The target is a YlbF family regulator.

Target sequence: MTSEEIIKMAFELGNAVAQSEEIEGLKASQARVSQDHIAYDLIMSYQDAKSKMENKLQDGLSLGQAEQANLKNLEQELKSNSIINELMAAQEKFDNLMQAVYFAMNQALSGGCSSGCDSCGGSCNM

Starting binder: SFLFFYLTQALPNAPEDVEVIIIFAAMMSPRKGRRLMREVRRLLKEKPEPSEDEYVREVLKVAQ

All structures and binding outcomes here are computed predictions; none has been measured.

## Trial 1: Thr8Tyr

Binder Thr8, in helix 1, grazes target Gln30. True or false: Thr8Tyr is predicted to favor binding.

False; predicted binding is about the same, and the starting design remains the current lead. Tyrosine rests against target Lys27 and Gln30, but binder Phe5 loses its backbone hydrogen bond to Gln30, perhaps cancelling the benefit.

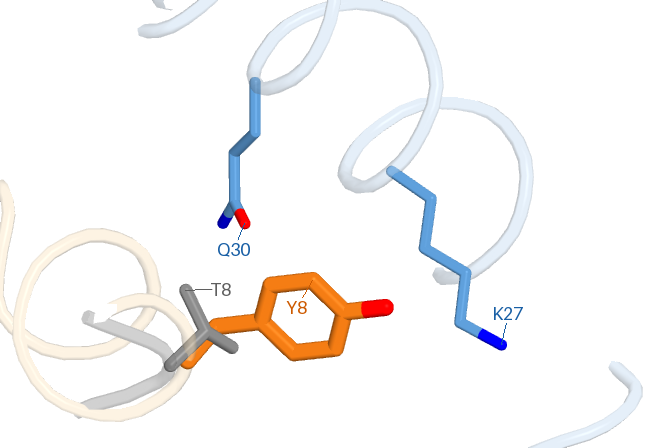
Thr8Tyr beside target Lys27 and Gln30, with the old side chain gray, the new orange and target residues blue. The close-ups each come from a single predicted structure, whose polar contacts are dashed; the text follows the consensus of the predictions, so the two can differ.

## Trial 2: Phe2Trp + Leu3His

Phe2, in the binder's opening loop, nestles among target Ile43, Tyr46, Ile84, Leu87 and Met88; Leu3 brushes target Gln91. Gain, loss or no change?

A predicted gain, and both changes are kept. Tryptophan touches only target Gln47, and histidine has no steady partner. Helix 1 trades several contacts, with Thr8 gaining a hydrogen bond to target Gln30, so the benefit may be indirect.

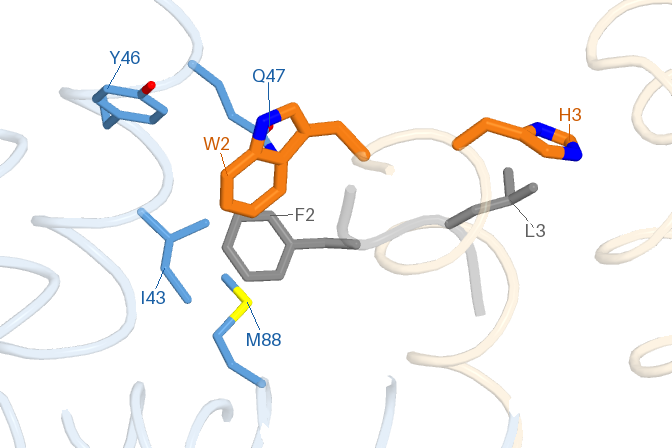
Phe2Trp + Leu3His near target Ile43, Tyr46, Gln47 and Met88, with the old binder overlaid on the new pose.

## Trial 3: Phe5Ser + Asp53Ser

Phe5 contacts target Gln30, Ile43, Met44 and Leu87; Asp53, in helix 4, forms a salt bridge with target Lys8. What is the predicted consequence?

Decline, and a steep one. No reliable binding arrangement emerges. Stripping a ring from a largely hydrophobic patch is a plausible cause, though the salt bridge goes too.

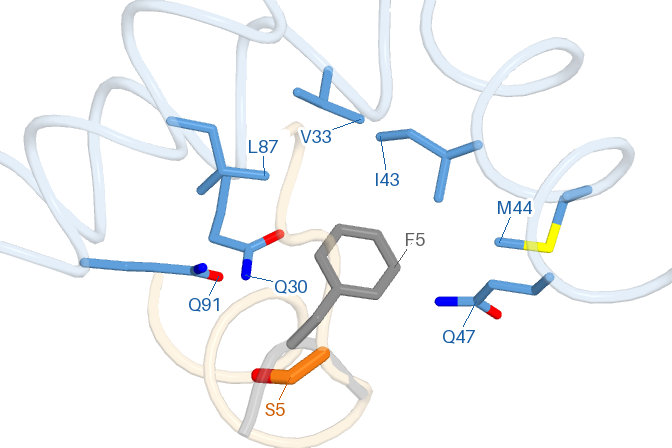
Phe5Ser on the earlier pose, near target Gln30, Ile43, Met44 and Leu87.

## Trial 4: Ile23Ala

Binder Ile23, in helix 2, presses against the target's Val17, Ala18 and Ile23. Does alanine improve predicted affinity?

Yes, greatly, giving a new current lead. Alanine only skims target Met98, but the binder shifts: Glu16 forms a salt bridge with target Lys27, Asp17 meets target Gly14, and Phe4 regains target Ile23. The branched isoleucine probably obstructed a better fit.

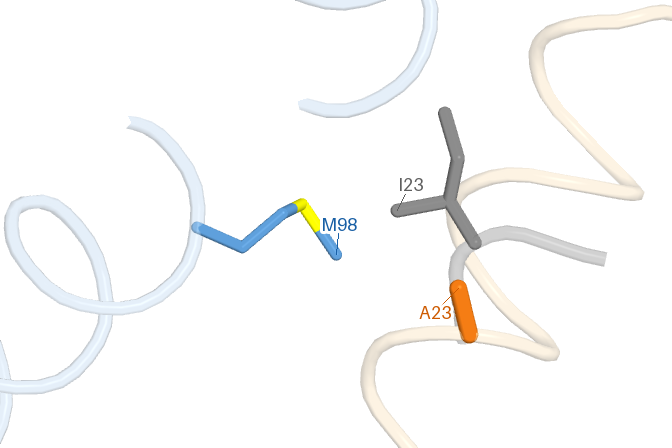
Ile23Ala near target Met98, with the old binder overlaid on the new pose.

## Trial 5: Trp2Phe + Tyr6Arg

Trp2 now lacks a steady partner, while Tyr6 touches target Met44 and Gln47 and hydrogen-bonds to the Ile43 backbone. Is this pair favorable or unfavorable?

Favorable in the prediction, and both carry forward. Phenylalanine settles among target Ile43, Tyr46, Gln47, Leu78, Ile84, Leu87 and Met88; arginine hydrogen-bonds to Gln47. Refilling that hydrophobic pocket likely helps, although neither change is tested alone.

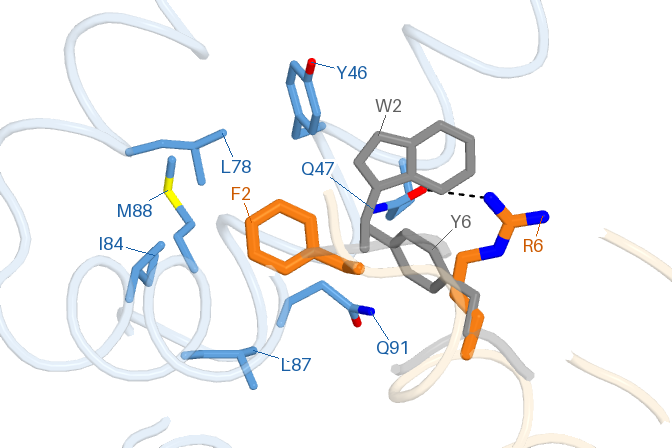
Trp2Phe + Tyr6Arg near target Tyr46, Gln47, Leu78, Ile84, Leu87 and Met88.

## Trial 6: His3Leu + Gln9Arg

In helix 1, His3 now hydrogen-bonds to target Gln91 and Asp95, and Gln9 grazes target Ser34 and Tyr40. What affinity change is expected?

A decrease. Leucine merely brushes target Gln91, and arginine target Tyr40 and Met44, while binder Phe2 loses part of its pocket. The missing histidine hydrogen bonds may contribute.

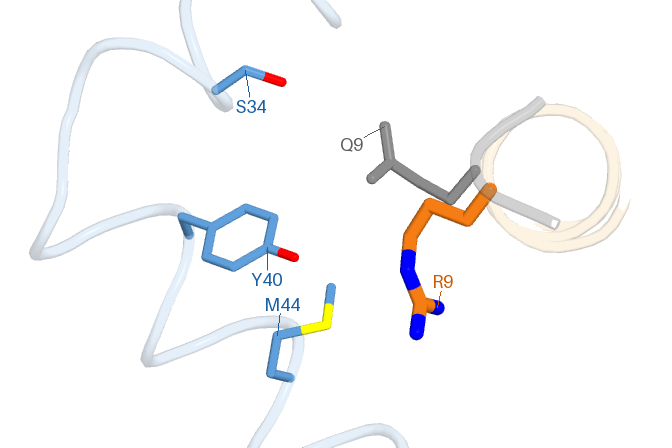
Gln9Arg beside target Ser34, Tyr40 and Met44.

## Trial 7: Phe2Asn + Arg6Leu

Phe2 fills its hydrophobic pocket, and Arg6 hydrogen-bonds to target Gln47. True or false: these changes should favor binding.

False; predicted binding weakens. Asparagine finds no lasting contact, leucine just reaches target Gln30 and Gln91, and binder Phe4 leaves target Ile23 and Leu26. A small amide probably suits the pocket poorly, and leucine's side chain cannot hydrogen-bond.

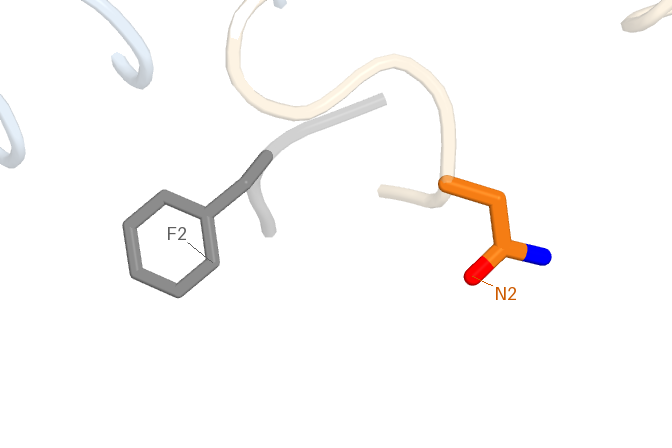
Phe2Asn, with the old binder overlaid on the new pose.

## Trial 8: Glu19Leu

Glu19, in helix 2, has no stable target contact in the current lead. Gain, loss or no change?

A computed gain, making this the current lead. Leucine has no steady partner either, but binder Phe5 recovers its backbone hydrogen bond to target Gln30. The contacts do not reveal how.

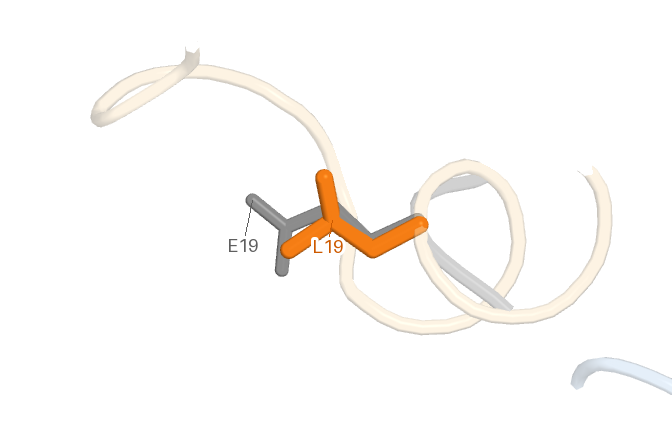
Glu19Leu, with no target residue near enough to show.

## Trial 9: Glu52Asp

Glu52, in helix 4, lightly touches target Lys8 and Phe11. Which word describes the predicted effect?

Decline, a large one, with no dependable placement of the binder. Such faint contacts do not explain it; aspartate's weaker tendency to form helices might.

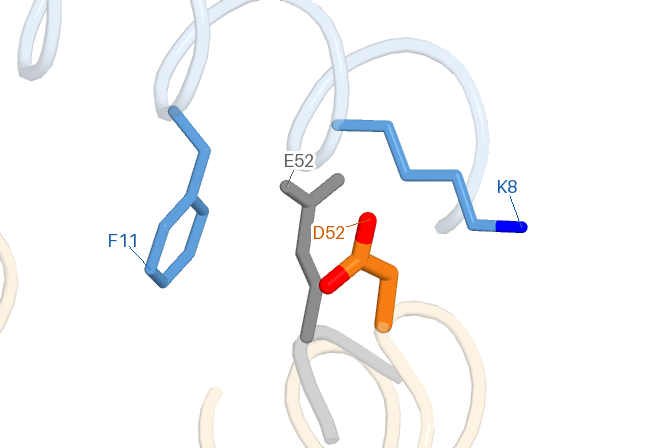
Glu52Asp on the earlier pose, near target Lys8 and Phe11.

## Trial 10: Phe2Asp + Arg6Lys

Phe2 occupies the pocket around target Leu87, and Arg6 lies against target Gln47. Does this pair improve affinity?

No, predicted affinity drops sharply. Aspartate only grazes target Gln91, and lysine target Gln47, while binder Phe5 loses contacts. Burying a charge among hydrophobic residues is costly, which may explain the vacated pocket.

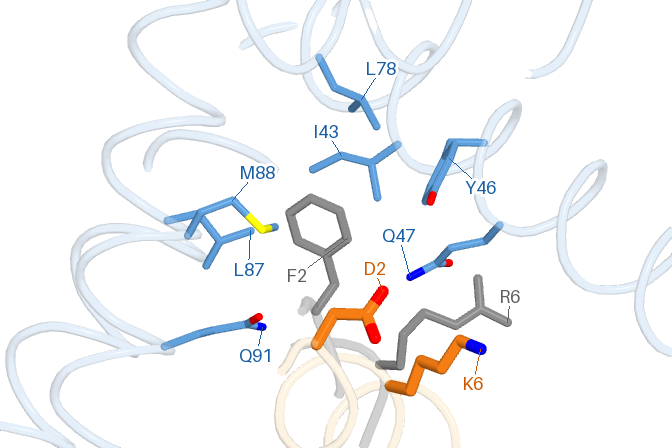
Phe2Asp + Arg6Lys near target Ile43, Tyr46, Gln47, Leu87 and Gln91.

## Trial 11: Val18Trp

Val18, in helix 2, brushes target Phe11. Is tryptophan favorable or unfavorable here?

Strongly unfavorable, as modelled. It gains no steady contact, and binder Val56 loses target Glu4 and Lys8. The bulky ring may disturb how the binder's helices sit together.

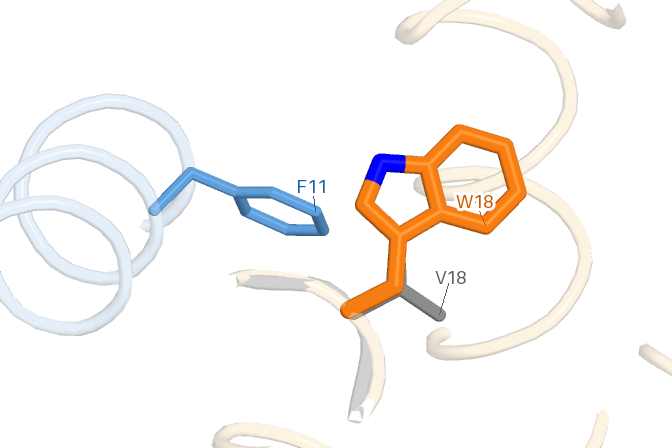
Val18Trp near target Phe11.

## Trial 12: Phe24Glu

Phe24, in helix 2, covers target Met98 and Val101. What is the expected affinity change?

A large decrease. No convincing complex is found, probably because a carboxylate is a poor substitute for a ring against these nonpolar side chains.

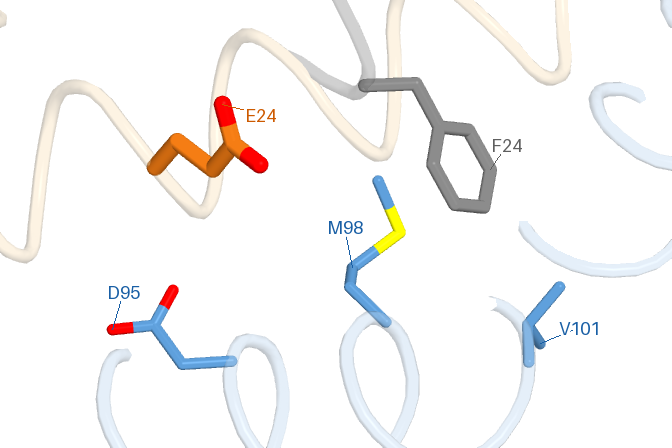
Phe24Glu on the earlier pose, near target Asp95, Met98 and Val101.

## Trial 13: Phe2Leu + Met28Tyr

Phe2 sits in its pocket, and Met28, in helix 2, leans on target Tyr102. True or false: this pair should favor binding.

False; it is predicted to disfavor binding. Leucine retains only target Leu87, and the new tyrosine has no steady partner. Hydrophobicity without the matching shape seems insufficient, though either change could be responsible.

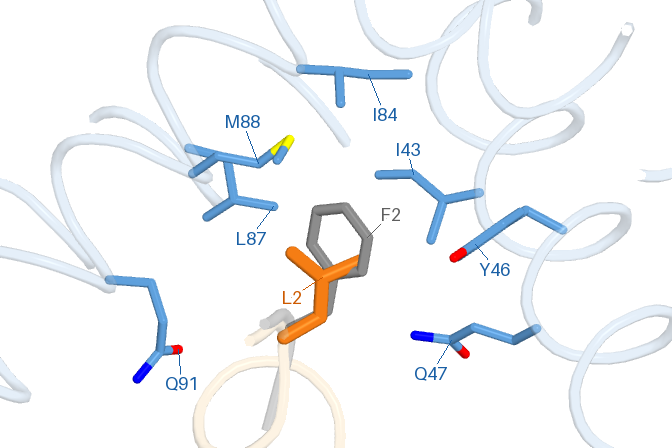
Phe2Leu near target Ile43, Tyr46, Ile84, Leu87 and Met88.

## Trial 14: Phe4Tyr + Val56Ser

Phe4 contacts target Ile23, Leu26 and Phe94; Val56, in helix 4, contacts target Glu4, Ile7, Lys8 and Phe11. Gain, loss or no change?

A large predicted loss. Tyrosine preserves the old contacts, including a backbone hydrogen bond to target Gln91, whereas serine hardly reaches the target. That suggests lost hydrophobic packing at position 56, without isolating it.

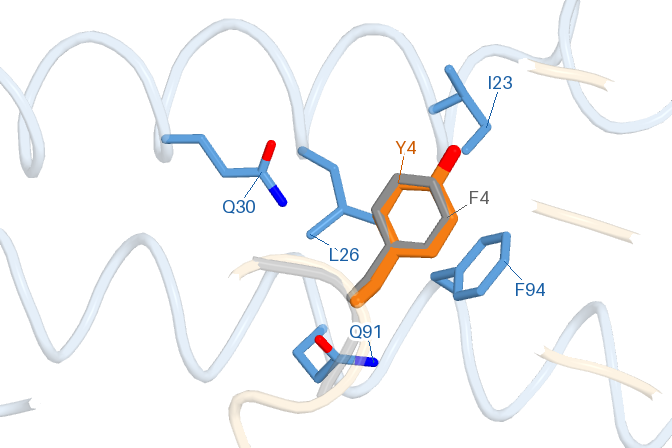
Phe4Tyr among target Ile23, Leu26, Gln30, Gln91 and Phe94.

## Trial 15: Met27Gly

Met27, in helix 2, lies against target Met98 and Tyr102. What happens to predicted binding?

Decline, and a severe one. The binder cannot be placed reliably. Glycine removes the side chain and tends to loosen helices; both effects could matter.

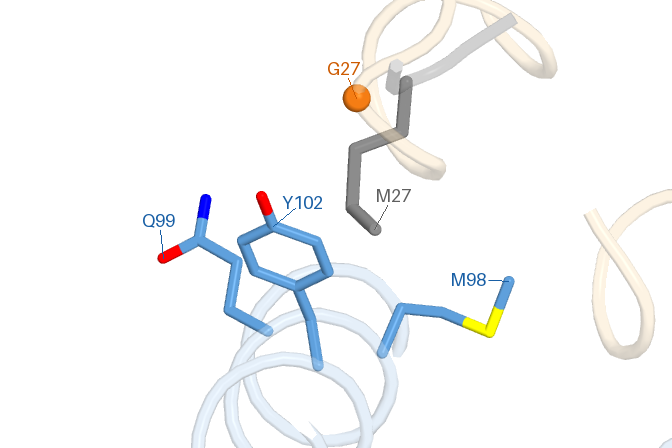
Met27Gly on the earlier pose, near target Met98, Gln99 and Tyr102.

## Trial 16: Thr8Pro + Phe24Leu

Thr8 skims target Gln30, and Phe24 spans target Met98 and Val101. Does affinity improve?

No, modelled affinity falls steeply. Leucine keeps only Met98, proline has no stable contact, and binder Phe2 loses target Ile43, Leu78 and Ile84. Proline may distort helix 1, while leucine covers less surface.

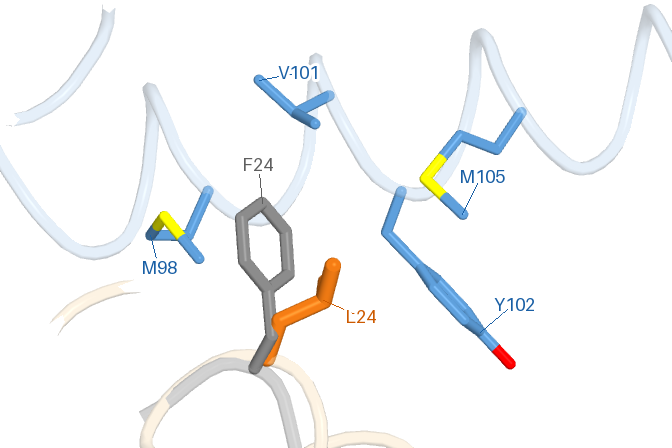
Phe24Leu near target Met98, Val101, Tyr102 and Met105.

## Trial 17: Phe5Tyr + Tyr55Phe

Phe5 touches target Gln30, Val33, Tyr40, Ile43, Met44 and Leu87; Tyr55, in helix 4, meets target Phe11. Favorable or unfavorable?

Neither; the prediction looks neutral, and the current lead stands. Binder Tyr5 gains a hydrogen bond to target Ser34 but loses Tyr40, Met44 and the backbone bond to Gln30. Binder Phe55 still meets target Phe11. Keeping both rings apparently preserves enough packing.

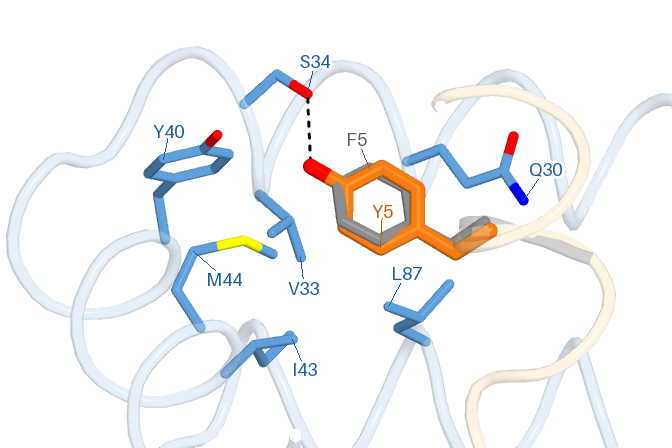
Phe5Tyr near target Gln30, Val33, Ser34, Tyr40, Ile43, Met44 and Leu87.

## Trial 18: Val20Ser

Val20, in helix 2, fits against target Gly14, Val17, Ala18 and Met98. What affinity change is expected?

A large decrease. Serine keeps Gly14 and Val17 but loses the others, and its hydroxyl is probably ill suited to this nonpolar surface.

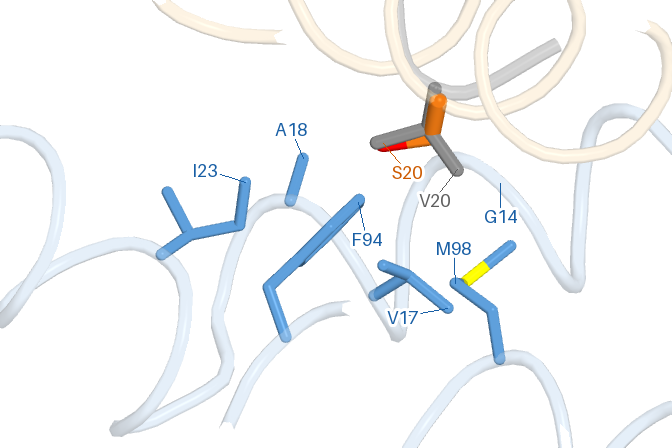
Val20Ser near target Gly14, Val17, Ala18 and Met98.

## Trial 19: Ile21Arg + Glu52Tyr

Ile21, in helix 2, rests on target Ala10 and Phe11; Glu52 grazes target Lys8 and Phe11. Which word sums up the predicted consequence?

Decline, by a wide margin, with no trustworthy bound arrangement. A long, charged arginine may disrupt the hydrophobic contact, but position 52 is also sensitive on its own.

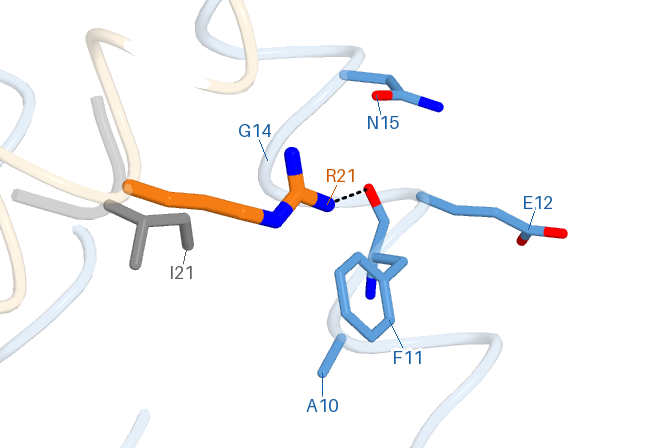
Ile21Arg on the earlier pose, near target Ala10, Phe11, Glu12, Gly14 and Asn15.

## What the target wants

The best design comes from trial 8. It carries Leu3His + Tyr6Arg + Glu19Leu + Ile23Ala and is predicted to bind far better than the start.

Final binder: SFHFFRLTQALPNAPEDVLVIIAFAAMMSPRKGRRLMREVRRLLKEKPEPSEDEYVREVLKVAQ

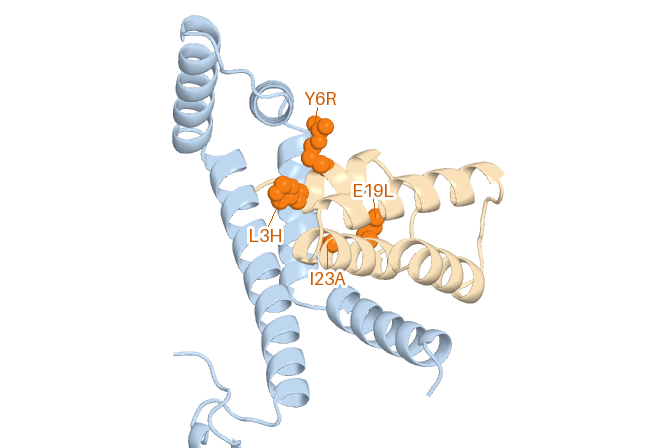
The final complex, with the target pale blue, the binder pale orange and changed side chains as orange spheres.

The predictions favor aromatic rings near the binder's N-terminus: Phe2 in the pocket around target Tyr46 and Leu87, Phe4 against target Leu26 and Phe94, and phenylalanine or perhaps tyrosine at position 5 beside target Ile43. His3 and Arg6 accompany gains, though neither is tested alone.

In helix 2, they favor hydrophobic Val20, Ile21, Phe24 and Met27, covering the target from Phe11 and Gly14 across to Met98 and Tyr102. Position 23 does better with small alanine, and position 19 with leucine. In helix 4, they favor a ring at 55 and nonpolar Val56 against target Phe11, with Glu52 retained.

They disfavor polar or charged replacements at the hydrophobic contacts, tryptophan at 18 and, probably, residues that weaken the helices.